The target is a carrier domain-containing protein from a Bacteroidota bacterium.

Target sequence: MDKREIREFVVGLLKEKLLLFDISGDELNDKFDLVKSGLLDSMAFIDLIAETEEKYEIEIDFEKLADSPGFSTMGGLISFIINA

Starting nanobody, numbered sequentially along the chain: QVQLVETGGGLVQTGGSLRLSCKASGRTDRTLAYGWFRQAPGKERDFVAKIGVIFGDLTYADSVKGRFTISRDNASNMVYLLMNNLKPEDTAVYYCAALAFIRLGPGIYGTRTYWGQGTQVTVSS

All structures and binding outcomes here are predictions about the interface, and none is backed by experiment.

Trial 1 makes two binder replacements, R to Y at position 27 and F to M at position 55. R27 in CDR1 forms a salt bridge with target E59, while F55 in CDR2 rests against target V35, S42, F45 and F71. The calculation strongly disfavors the pair. No reliable binding mode emerges, and neither replacement can be blamed separately.

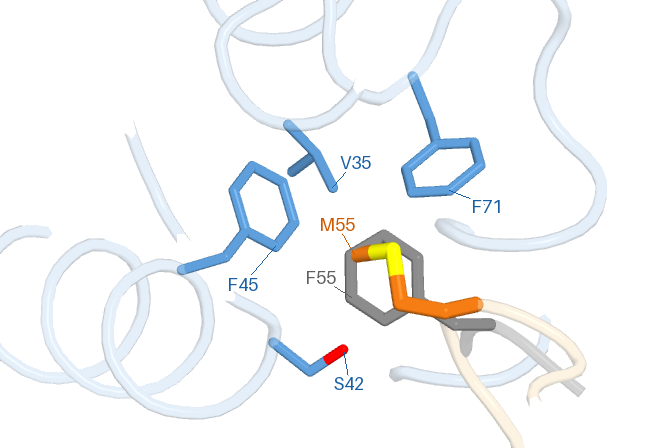
F to M at position 55 near target V35, S42, F45 and F71, with the old side chain gray, the new one orange and target residues blue. These views use one predicted model apiece and draw its polar contacts as dashes; the description keeps to bonds found in a majority of the models.

Trial 2 changes F to V at position 55, facing that same largely hydrophobic patch. Computed binding goes up, and this variant becomes the current lead. V55 touches only target S42, but binder I54 now reaches target F45, and binder D57 and N74 gain hydrogen bonds to target S42 and the E63 backbone, respectively. A smaller, branched side chain may let its neighbors settle closer.

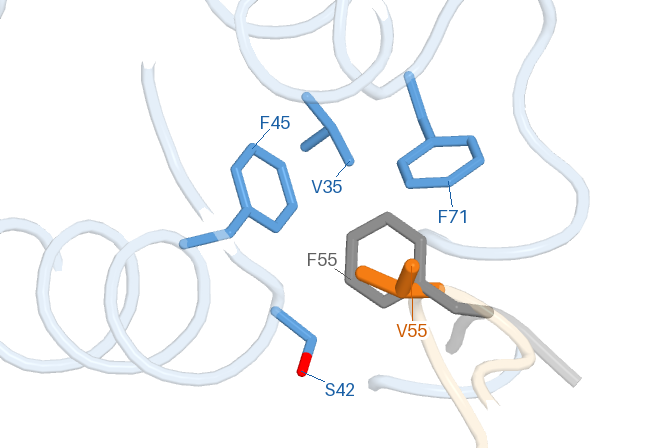
F to V at position 55, with target V35, S42, F45 and F71.

Trial 3 changes D to H at position 57, the CDR2 residue hydrogen-bonded to target S42. This is predicted to destabilize the complex greatly. The binder's placement becomes uncertain, perhaps because the bulkier ring cannot reproduce the carboxylate's bond to the serine.

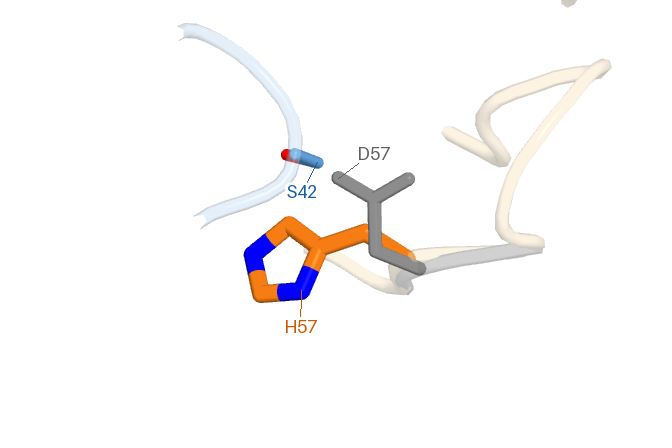
D to H at position 57, overlaid on the earlier design's pose beside target S42.

Trial 4 combines R to L at position 30 with R to W at position 103. R30 in CDR1 pairs with target E53, lies against E59 and F62, and hydrogen-bonds to the I60 backbone. R103 in CDR3 pairs with target E53 and E54 and bonds to the A50 backbone. Computed binding goes down sharply. No dependable pose remains, plausibly because this acidic surface loses positively charged partners.

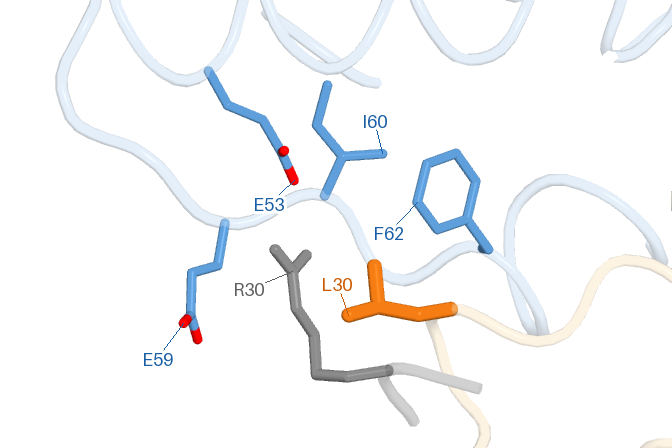
R to L at position 30, with target E53, E59, I60 and F62.

Trial 5 changes T to V at position 31 in CDR1, where the threonine only grazes target F62. The replacement is heavily disfavored by the calculation. Valine grazes F62 too, and binder N74 loses its bond to the target E63 backbone. These small differences do not readily explain so large an effect.

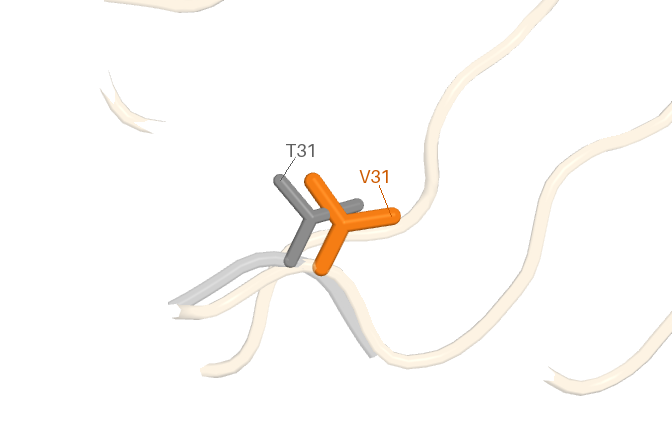
T to V at position 31, with no target residue near enough to draw.

Trial 6 changes F to L at position 101, whose ring extends from CDR3 onto target A50 and F62. Computed binding goes far down. The model cannot place the binder reliably, suggesting that leucine's hydrophobicity is not enough without the broad, flat ring.

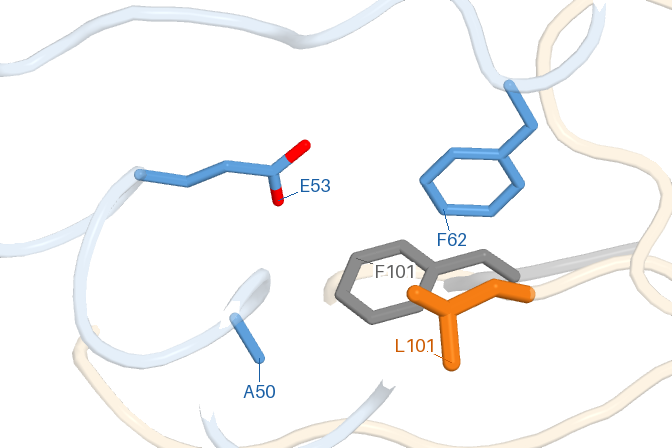
F to L at position 101, with target A50, E53 and F62.

Trial 7 changes D to S at position 29 in CDR1. The aspartate touches target D61, sits near the negative charges of E59 and D61, and shares a backbone hydrogen bond with F62. The replacement is predicted to stabilize the complex and joins V55 in the current lead. Serine keeps the packing and the backbone bond, so the likely benefit is relief of charge repulsion.

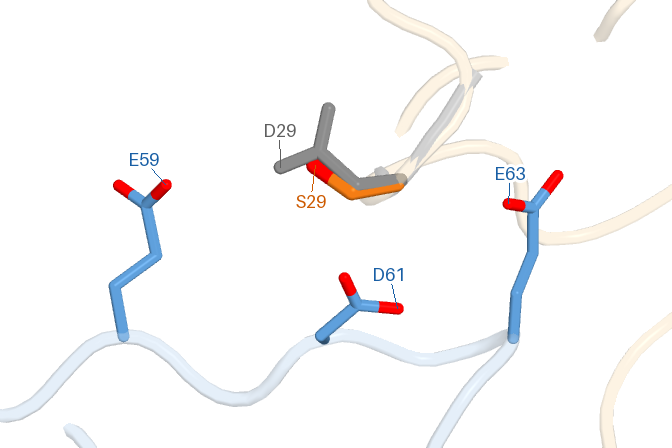
D to S at position 29, with target E59, D61 and E63.

Trial 8 changes L to N at position 32, a CDR1 residue nestled against target I46 and F62. The calculation strongly disfavors it. N32 retains only F62, binder Y109 also leaves target I46, and binder R103 loses its links to target A50 and E53. A polar amide probably suits this nonpolar surface poorly, with effects spreading into CDR3.

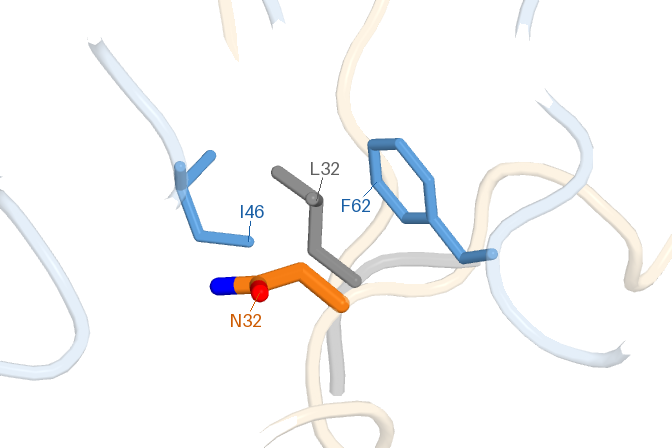
L to N at position 32, with target I46 and F62.

Trial 9 pairs F to H at position 101 with G to Q at position 107, both in CDR3. F101 covers target A50 and F62, and the G107 backbone bonds to target E54. Computed binding goes down steeply. H101 keeps F62, trades A50 for target I46 and bonds to D47, while Q107 touches target E51 without the E54 bond. Other contacts shift, including loss of the bond from binder T28 to target E63. The new contacts apparently do not compensate, though either replacement could be responsible.

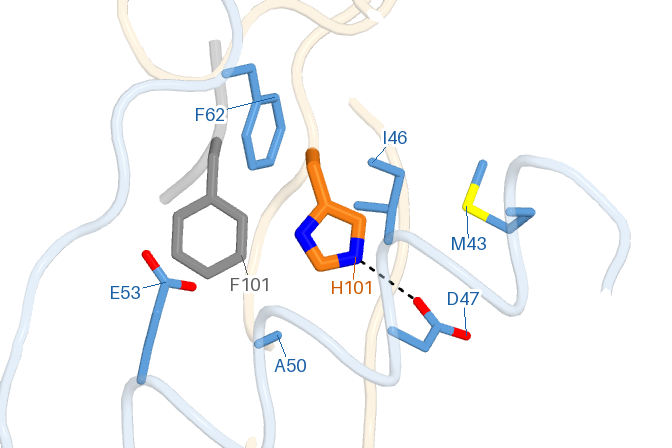
F to H at position 101, with target M43, I46, D47, A50, E53 and F62.

Trial 10 changes R to Q at position 30, where arginine links target E53 and the I60 backbone. Severe destabilization is predicted. No trustworthy pose results. Glutamine can donate hydrogen bonds, but presumably lacks the necessary charge and reach.

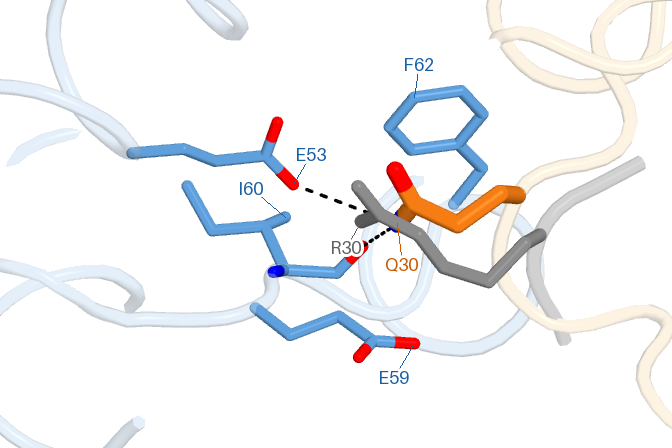
R to Q at position 30, with target E53, E59, I60 and F62.

Trial 11 changes R to W at position 30. Besides its polar contacts, the arginine lies along target E59 and F62. This replacement is disfavored by a wide margin in the calculation. The binding mode is unresolved, suggesting that a large packing surface cannot stand in for the charged group.

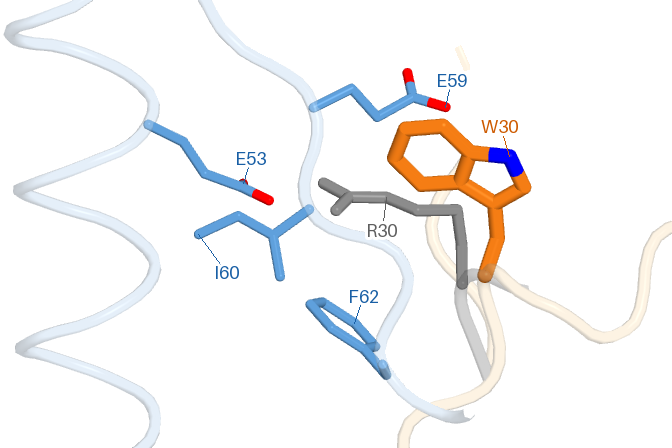
R to W at position 30, overlaid on the earlier design's pose with target E53, E59, I60 and F62.

Trial 12 changes V to G at position 55, where valine touches target S42. Computed binding goes down markedly. Glycine merely brushes target F71. Although binder F101 gains target I46, binder I54 loses target L65, and binder Y109 loses packing against target I46 and D47. Some nonpolar bulk here may be needed to keep the binder seated.

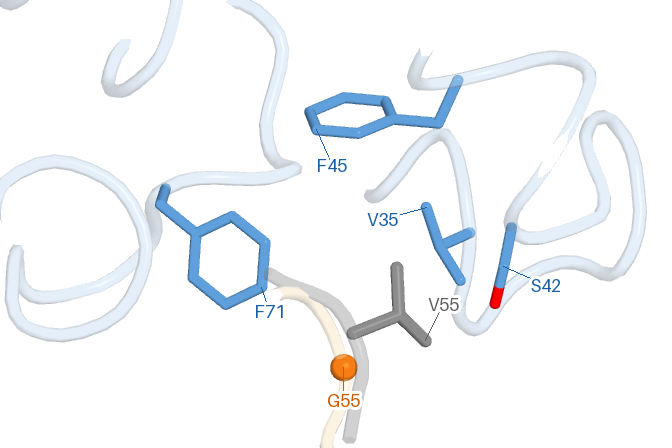
V to G at position 55, with target V35, S42, F45 and F71.

Trial 13 changes R to K at position 27, a salt-bridge partner of target E59. Computed binding is essentially unchanged, and the current lead keeps R27. Lysine forms the same bridge, so either positive side chain appears to serve.

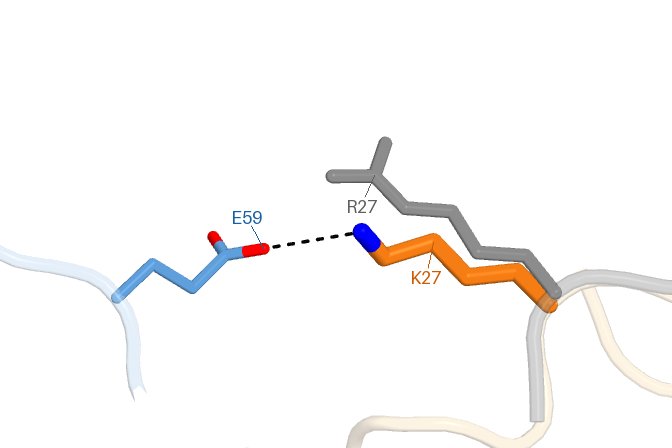
R to K at position 27, with target E59.

Trial 14 changes S to H at position 29, where serine touches target D61 and pairs backbones with F62. The calculation strongly disfavors the replacement. Histidine preserves those contacts and adds a hydrogen bond to target E59, so the contacts do not explain the result. Its greater size is a possible cause.

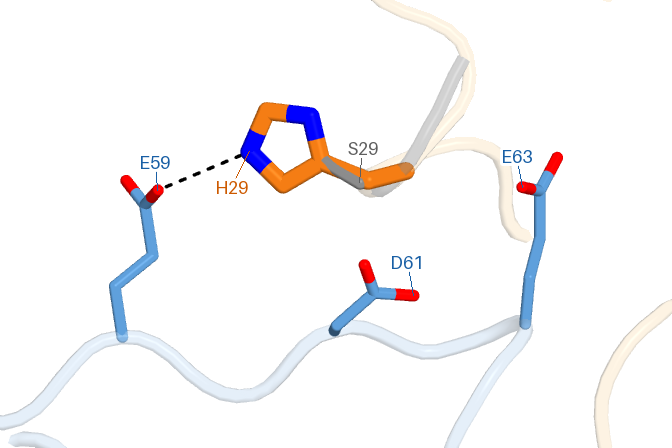
S to H at position 29, with target E59, D61 and E63.

Trial 15 combines G to P at position 107 and Y to E at position 109. The G107 backbone bonds to target E54, while Y109 spans target I46, D47 and A50 and hydrogen-bonds to D47. The pair is predicted to destabilize the complex severely. P107 makes no lasting contact, E109 sits near the like charge of target E53, and other contacts rearrange. Proline's missing backbone NH and glutamate's repulsion could both contribute.

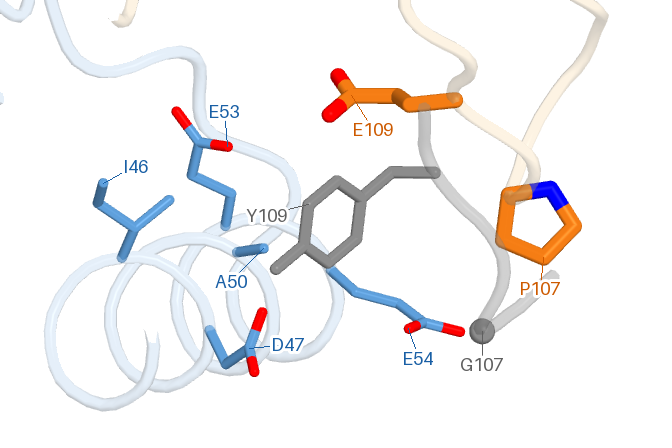
Y to E at position 109 and G to P at position 107, with target I46, D47, A50, E53 and E54.

Trial 16 pairs R to Y at position 30 with P to Y at position 106. R30 engages target E53, E59, I60 and F62, whereas P106 in CDR3 only skims target E54. Computed binding goes down sharply. No credible pose is found. Given the other replacements at position 30, losing the arginine is the likelier cause, though the effects are not separated.

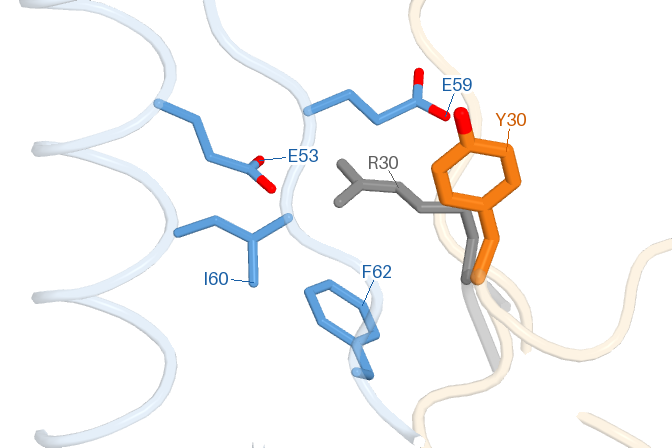
R to Y at position 30, overlaid on the earlier design's pose with target E53, E59, I60 and F62.

Trial 17 combines V to I at position 55 with A to V at position 100. V55 touches target S42, and A100 in CDR3 has no persistent target contact. The calculation favors the pair, and both enter the current lead. I55 reaches target V35, S42, F45 and F71, while V100 still makes no steady contact. Isoleucine may combine valine's branching with phenylalanine's coverage, but an indirect contribution from V100 cannot be excluded.

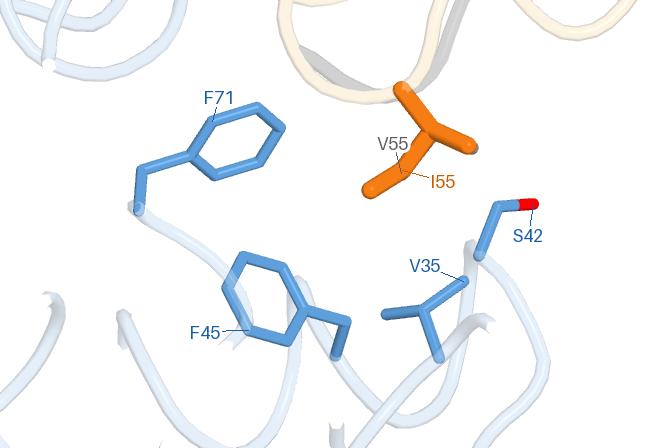
V to I at position 55, with target V35, S42, F45 and F71.

Trial 18 changes R to T at position 103, where arginine bridges target E53 and E54 and bonds to the A50 backbone. A large destabilization is predicted. Threonine holds no target contact, and binder Y109 loses packing against target I46 and D47. A short, neutral side chain probably cannot anchor CDR3 to this acidic helix.

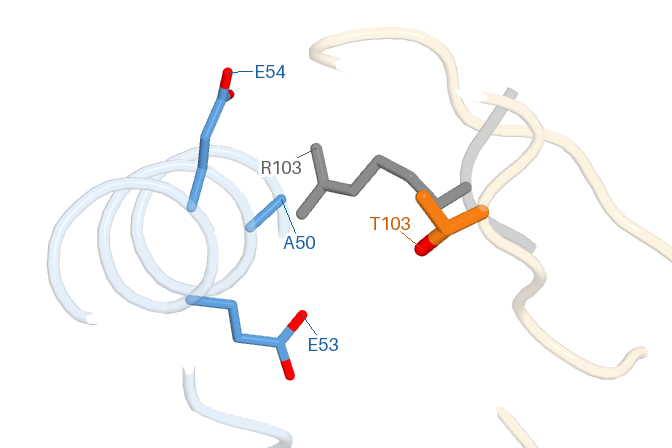
R to T at position 103, with target A50, E53 and E54.

The best design overall comes from trial 17. Relative to the start, it carries D to S at position 29, F to I at position 55 and A to V at position 100. Its computed binding is far above the start's, and its interface is confidently predicted.

Final sequence: QVQLVETGGGLVQTGGSLRLSCKASGRTSRTLAYGWFRQAPGKERDFVAKIGVIIGDLTYADSVKGRFTISRDNASNMVYLLMNNLKPEDTAVYYCAALVFIRLGPGIYGTRTYWGQGTQVTVSS

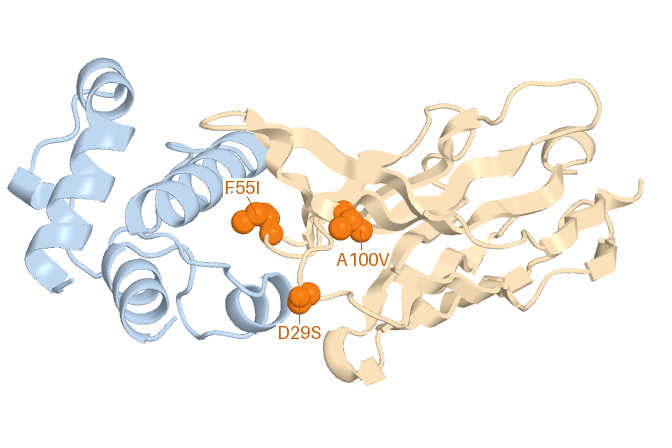
The final complex, with the target pale blue, the binder pale orange and side chains that differ from the start as orange spheres.

The predictions favor a binder that covers the target's hydrophobic surface around F62 and meets the surrounding acids with positive charge. On the binder, this means arginines at 30 and 103, both pairing with target E53, while arginine or lysine serves at 27. Binder L32, V53, I54 and F101 supply nonpolar packing, with a branched aliphatic residue preferred at 55 and a small, neutral one at 29. Binder D57, G107 and Y109 add hydrogen bonds, although the latter two are varied only in paired replacements. The predictions disfavor negative charge beside target acids, removal of R30 or R103, a polar amide at 32, loss of the phenyl ring at 101, glycine at 55, histidine at 29 or 57 and, for unclear reasons, valine at 31.